# Designing a nanobody against an acyl carrier protein

The target is an acyl carrier protein from the Bacillus cereus group.

Target sequence: MKSISNINDTIQKFVVEIEPRNQLPLELNSNFIDDLWFDSLSFIALIVSIETEYDIEINPENLVLDEIKTIEDLSILIFNTLKEKE

Starting nanobody, numbered sequentially along the chain: QVQLQESGGGLVQAGGSLRLSCAASGHTFGIKIMGWFRQAPGKEREFVGAIRISSGSTSYADSVKDRFTISRDNAKNTVYLEMNNLKPEDTAVYYCAALQYKGPDGSSGGPKFYWGQGTQVTVSS

Here is the predicted structure of the unmutated complex.
Amino acid sequence: MKSISNINDTIQKFVVEIEPRNQLPLELNSNFIDDLWFDSLSFIALIVSIETEYDIEINPENLVLDEIKTIEDLSILIFNTLKEKE
Amino acid sequence: QVQLQESGGGLVQAGGSLRLSCAASGHTFGIKIMGWFRQAPGKEREFVGAIRISSGSTSYADSVKDRFTISRDNAKNTVYLEMNNLKPEDTAVYYCAALQYKGPDGSSGGPKFYWGQGTQVTVSS
């Protein structure tokens, strides 16, 4: 079972890979647009990286940054998605 | 290397319809998403919609939801953007995009976008 802490670490690694201006460690309340230099392309790349890593499909209708603003928001979504798969 | 070829752009009156096509060729293994972005003069490129290649699930920007439909031809590595009830604000260059990601450990350098050359869509009032 994946912990929220493990999921947070995985997200942070992908964030830095996708947008190298970011440096670890990142804060959980970091906002993808406001703090992490993400746009719609960056966020889609992050979602696909996570989906591939965990072999899941995260909310098929939410590939854009409408309701997911921070690392913590995304971690909770991933954690809940993985729990439903169990 | 992934090459993307768009077609189907043009001039259309408001309320009209157009269908764009995008064919992917080259090293297409690992393409996870194909989709469409657009850029109007003087504006930043914006997301229009995308389709997940494995599941066929689609996602759309709010401004085009219910008017635009993305579909995929499984046999041809081709995605389509069907645009209905077009408005002057839909006028833009439309770019096909593909997101390729081959491995979870980033051995190929992480996810990478590929872009077509763009096709002009002009909606007159």
């Amino acid at each position: 079972m994946k912990s929220i802490s493990n999921i947070n670490d995985t997200i942070q690694k992908f964030v830095v890979e996708i947008e190298p201006r970011n440096q670890l460690p990142l804060e959980l309340n970091s906002n993808f647009i406001d703090d992490l230099w993400f746009d719609s392309l960056s966020f889609i790349a992050l979602i696909v990286s996570i989906e591939t890593e965990y072999d899941i499909e995260i909310n098929p209708e939410n590939l854009v940054l409408d309701e997911i603003k921070t690392i913590e928001d995304l971690s909770i979504l991933i954690f809940n998605t993985l729990k439903e798969k169990e | 290397q992934v090459q993307l070829q768009e077609s189907g752009g043009g001039l259309v009156q408001a309320g009209g319809s157009l269908r764009l096509s995008c064919a992917a060729s080259g090293h297409t293994f690992g393409i996870k998403i194909m989709g469409w972005f657009r850029q109007a003069p003087g504006k930043e490129r914006e997301f229009v919609g995308a389709i997940r290649i494995s599941s066929g699930s689609t996602s759309y920007a709010d401004s085009v939801k219910d008017r635009f439909t993305i579909s995929r031809d499984n046999a041809k590595n081709t995605v389509y953007l069907e645009m209905n009830n077009l408005k002057p604000e839909d006028t833009a260059v439309y770019y096909c995009a593909a997101l390729q990601y081959k491995g979870p450990d980033g051995s190929s350098g992480g996810p990478k976008f590929y872009w077509g050359q763009g096709t002009q869509v002009t909606v007159s009032s």

All structures and outcomes here come from computation, so they are plausible predictions that no experiment has checked.

## 1. What does A50V do in CDR2?

A50V comes out level with the parent, the starting nanobody, in the prediction and is not kept. Alanine only grazes the target's L63, and valine grazes both L63 and I44. Nearby, the binder's I33 loses its packing on L63 while its Y101 gains packing on V48. The position seems to tolerate a somewhat larger nonpolar group without profiting from it.

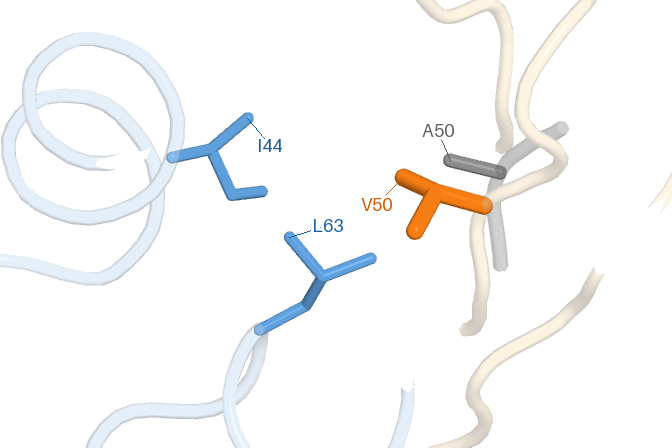
A50V, with the old side chain in gray, the new one in orange and the target's I44 and L63 in blue. Here and below, any dashes link polar atoms that lie close in one sampled model; the description keeps to bonds found in a majority of the models.

## 2. How does S59I fare in CDR2?

S59I is predicted to diminish binding. Serine packs against the target's L63 and hydrogen bonds to its backbone, whereas isoleucine has no hydroxyl and rests on P60 instead. The binder's I33, F47 and R52 also lose contacts with this target loop. A small polar residue probably helps seat CDR2 against the loop's backbone.

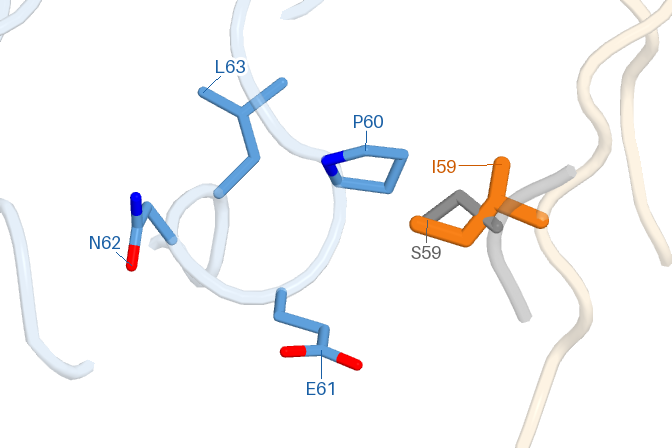
S59I beside target residues P60, E61, N62 and L63.

## 3. What happens with G109S in CDR3?

G109S is computed to be neutral, and the parent stays. Glycine just brushes the target's E17, and serine makes no lasting contact, so little seems to be at stake here.

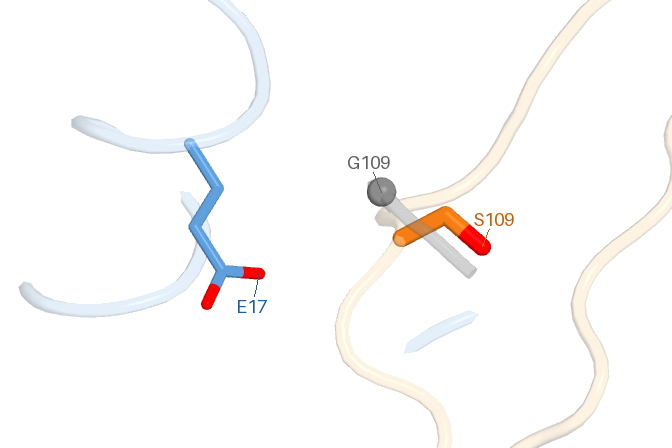
G109S near the target's E17.

## 4. What is the effect of T58A in CDR2?

This mutant matches the parent in silico and is set aside. Threonine skims the target's P60 and E61, while alanine skims only P60. Its hydroxyl and methyl groups apparently add little to the interface.

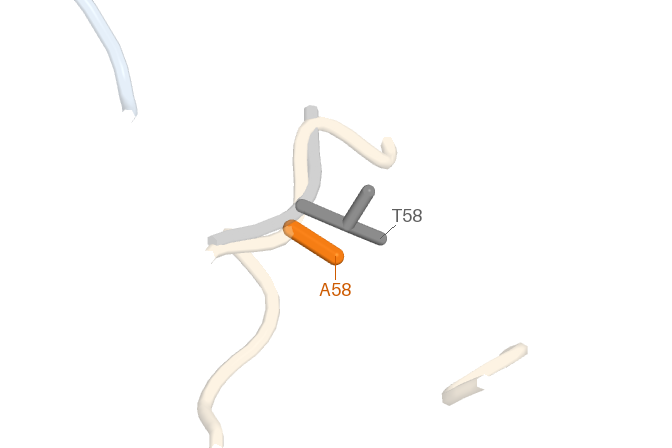
T58A, with no target residue close enough to be drawn.

## 5. How does CDR3 respond to P111W?

P111W is computed to be strongly unfavorable. In the parent, proline packs against the target's I18 and A45, but the mutant cannot be placed on the target with confidence. Tryptophan may be too bulky for the space, or the loop may depend on proline's rigidity.

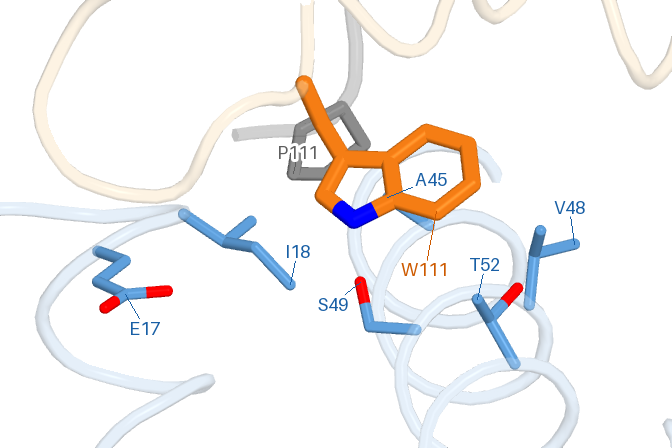
P111W with target residues E17, I18, A45, V48, S49 and T52.

## 6. What about P111V at the same position?

P111V comes out behind in the prediction. Valine keeps the contact with the target's A45 but loses I18, and farther away the binder's R52 and S59 give up their original hydrogen bonds to the target backbone. Since even a compact replacement falls short, proline's particular shape or its restraint on the loop probably matters in this parent.

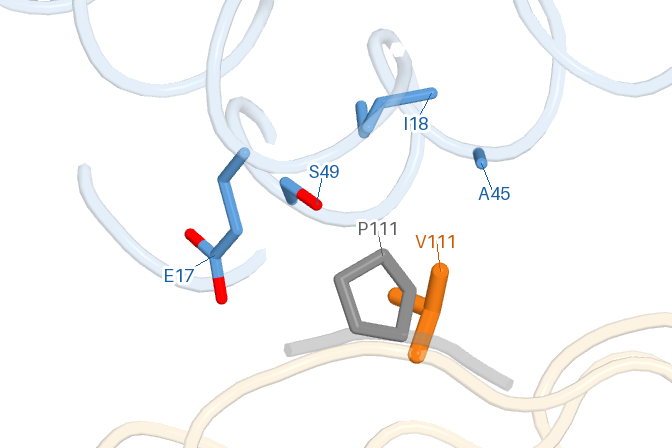
P111V with target residues E17, I18, A45 and S49.

## 7. What does L99Y change in CDR3?

L99Y underperforms in silico. Leucine lies across the target's I44, A45 and V48, a nonpolar patch on a helix. Tyrosine keeps only A45 and adds a hydrogen bond to S49. Other CDR3 residues pick up contacts with the target's F14 and E17, while the hold on its P60 and L63 loosens. The patch seems better served by a branched aliphatic side chain than by a long ring with a polar tip.

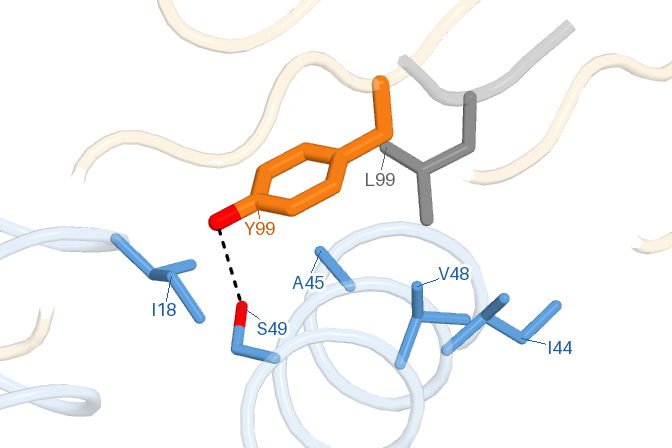
L99Y with target residues I18, I44, A45, V48 and S49.

## 8. How does F113W fare in CDR3?

F113W is predicted to boost binding greatly, and this mutant becomes the parent. Phenylalanine packs on the target's L41 and I44. Tryptophan keeps both contacts and adds a hydrogen bond to the backbone of L41. The indole ring likely suits this spot because it combines a broad nonpolar face with an NH donor that phenylalanine lacks.

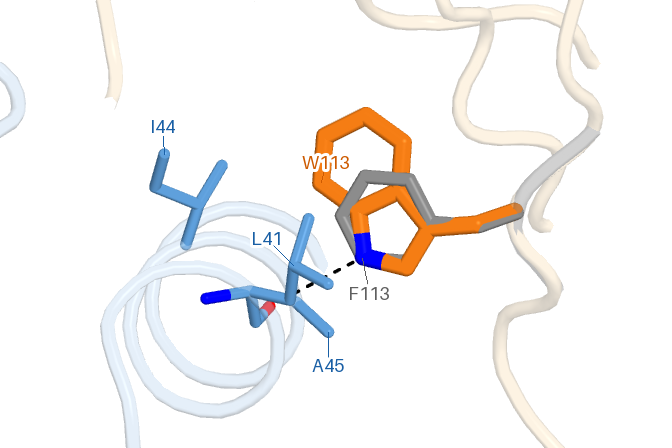
F113W with target residues L41, I44 and A45.

## 9. What happens with R52E in CDR2?

R52E falls far behind the new parent in the prediction. Arginine forms salt bridges with the target's E51 and E57 and hydrogen bonds to the backbone of I58 and P60. With glutamate, no reliable bound arrangement emerges. A negative charge between two acidic residues is probably repelled, and it cannot donate those hydrogen bonds.

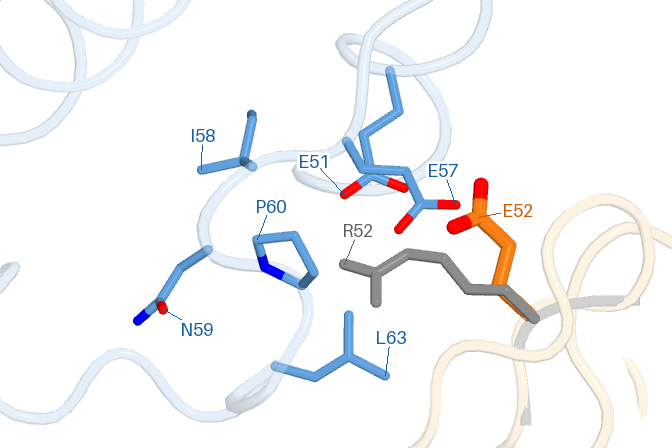
R52E, laid onto the parent's pose, with target residues including E51, E57, I58 and P60.

## 10. What does K32R do in CDR1?

K32R ties with the parent by the score and is not adopted. Lysine and arginine both pack on the target's V48, presumably through their hydrocarbon stems. The binder's S59 loses contacts with the target's N62 and L63, at no evident cost.

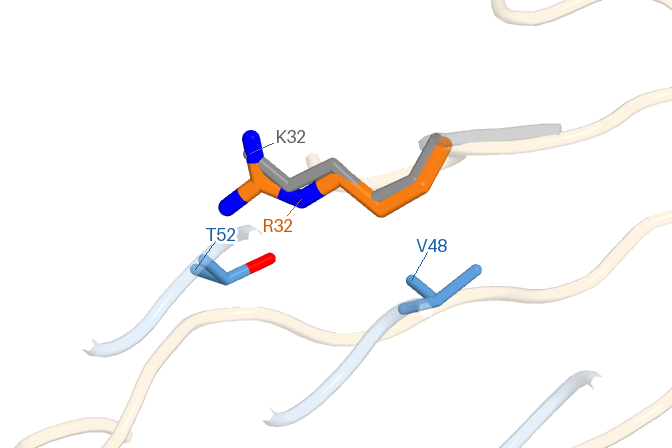
K32R with target residues V48 and T52.

## 11. How does A50S fare in CDR2?

A50S is far inferior by the score. Alanine's light touch on the target's L63 disappears, the binder's F47 comes away from I44 and V64, and its R52 loses the hydrogen bond to P60. The penalty is large for so small a mutation. Given that valine is tolerated in the starting design, the likely problem is a polar hydroxyl in nonpolar surroundings.

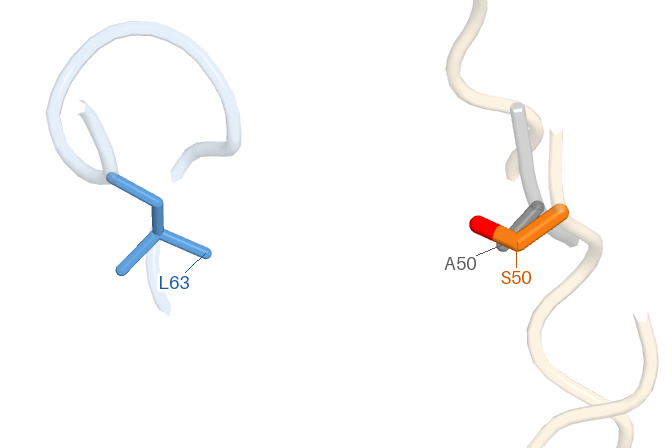
A50S near the target's L63.

## 12. What about A50R at the same position?

A50R is predicted to diminish binding sharply. Where alanine grazes the target's L63, arginine forms a salt bridge with E51, and the nanobody shifts position. Its R52 gains a salt bridge with the target's D55, but its K32 leaves V48 and its F47 leaves V64. The new charge pairs apparently cannot repay the disturbed packing. Like serine, arginine seems ill suited to a site that accepts small nonpolar groups.

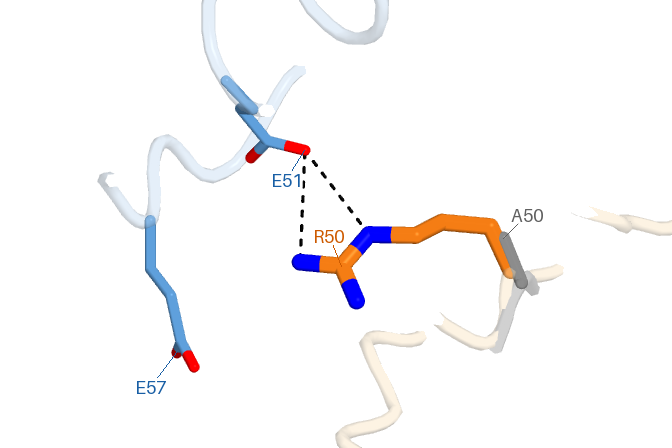
A50R, with the old binder laid onto the new pose, beside target residues E51 and E57.

## 13. What does G110I change in CDR3?

G110I outperforms the parent in silico and is carried forward alongside F113W. Glycine offers only a backbone hydrogen bond to the target's E17, whereas isoleucine packs against F14, E17 and I18. The binder's Y101 trades packing on S49 for a hydrogen bond to T52, and its P111 loses contact with I18 and A45. Covering the nonpolar F14 and I18 probably outweighs those losses.

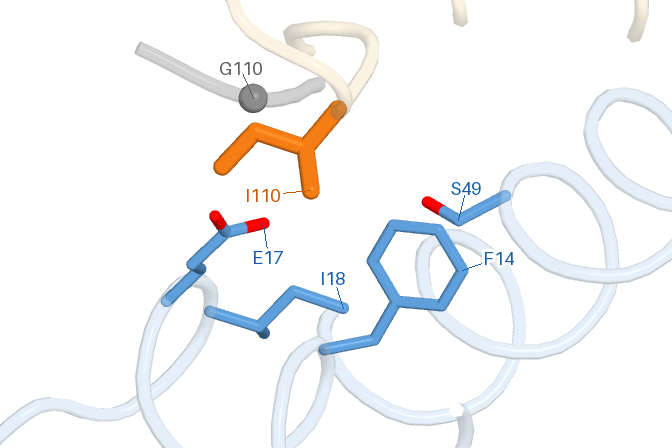
G110I with target residues F14, E17, I18 and S49.

## 14. What is the effect of S108T in CDR3?

S108T leaves predicted binding essentially unchanged and is not kept. Neither serine nor threonine holds a contact with the target, so the added methyl group likely has nothing to act on.

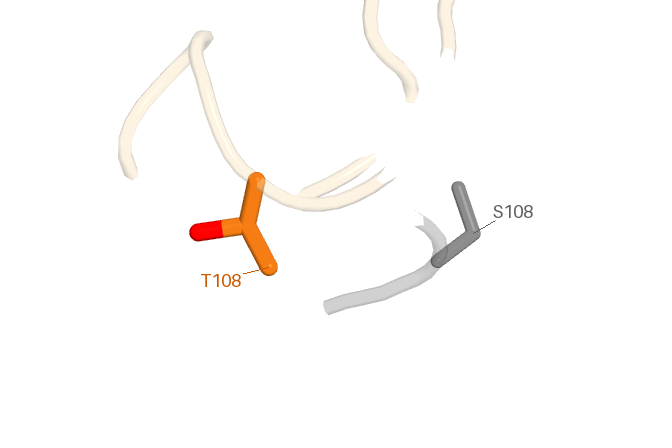
S108T, with the old binder laid onto the new pose and no target residue close enough to be drawn.

## 15. How does CDR3 respond to Y101L?

Y101L is computed to be unfavorable. Tyrosine both packs on the target's T52 and hydrogen bonds to it, while the shorter, nonpolar leucine hardly reaches it. The binder's P111 regains contact with A45, but that is not enough. Tyrosine's reach and hydroxyl may both count.

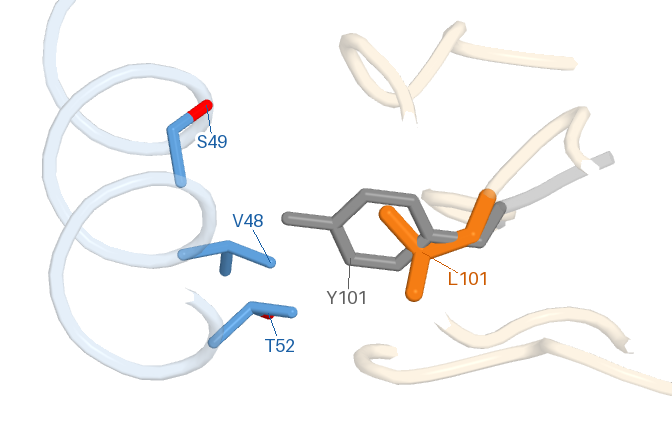
Y101L with target residues V48, S49 and T52.

## 16. What does S57M do in CDR2?

S57M is inferior to the parent by the score. Serine and methionine both pack on the target's P60, so the contacts do not explain the drop.

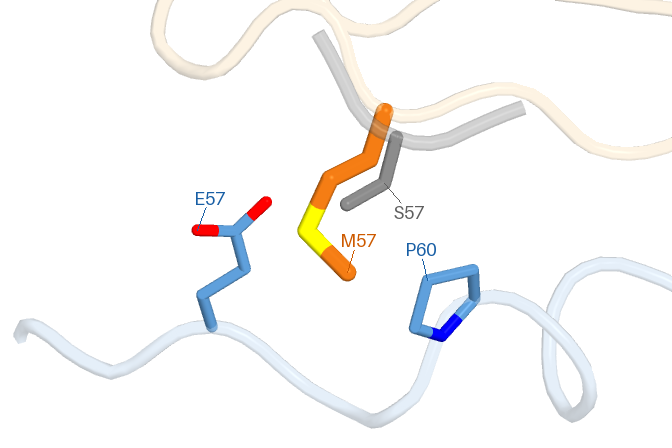
S57M with target residues E57 and P60.

## 17. How does R52Y fare in CDR2?

R52Y comes out even in the prediction, so the parent retains arginine. Tyrosine gives up the salt bridges with the target's E51 and E57 and the backbone hydrogen bond to I58. It hydrogen bonds to E51 instead and packs on E51, E57, P60 and L63, while the binder's S59 gains contacts with P60. Set beside R52E, this suggests that the site needs a large hydrogen bond donor, and that a positive charge is optional.

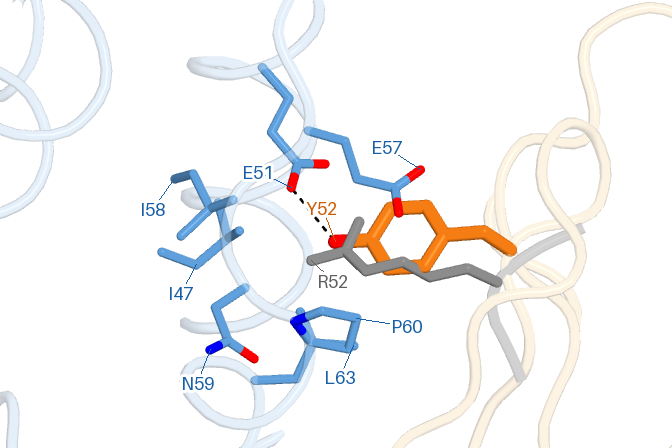
R52Y with target residues including E51, E57, P60 and L63.

## The overall best design

The best design carries F113W and G110I. It comes out far ahead of the starting nanobody in the prediction, and its interface is modelled with confidence.

Final sequence: QVQLQESGGGLVQAGGSLRLSCAASGHTFGIKIMGWFRQAPGKEREFVGAIRISSGSTSYADSVKDRFTISRDNAKNTVYLEMNNLKPEDTAVYYCAALQYKGPDGSSGIPKWYWGQGTQVTVSS

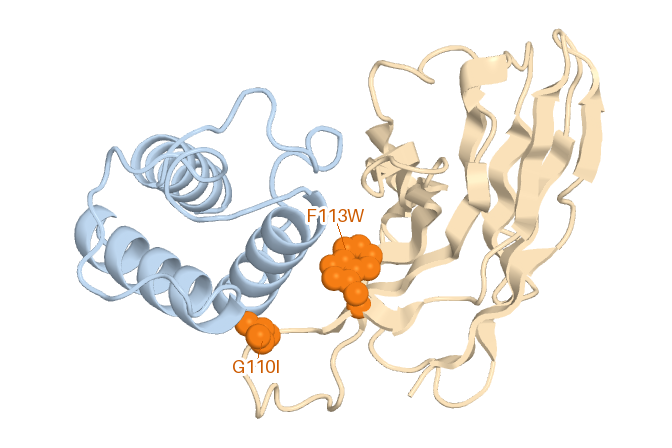
The whole final complex, with the target in pale blue, the binder in pale orange and the mutated side chains at 110 and 113 as orange spheres.

## What this target wants from a binder

The predictions favor covering the target's nonpolar helical surface, especially L41, I44, A45 and V48. Leucine suits binder position 99, and tryptophan at 113 adds a backbone hydrogen bond to its packing. The binder's K32, I33, F37, F47 and W115 complete this cover, although only K32 is varied here. At position 110, isoleucine extends the interface to the target's F14 and I18, and at 101, tyrosine reaches its T52.

Along the target's acidic E51 and E57 and the loop that follows, the predictions favor hydrogen bond donors: arginine or tyrosine at binder position 52 and serine at 59. Serine also does better than methionine at 57. Position 50 is best kept small and nonpolar, and proline is preferred at 111, at least while glycine precedes it.

The predictions argue against a negative charge at binder position 52, polar or charged side chains at 50, isoleucine at 59, tyrosine at 99 and leucine at 101. Small changes at 58, 108 and 109, which have little or no contact with the target, bring no computed gain.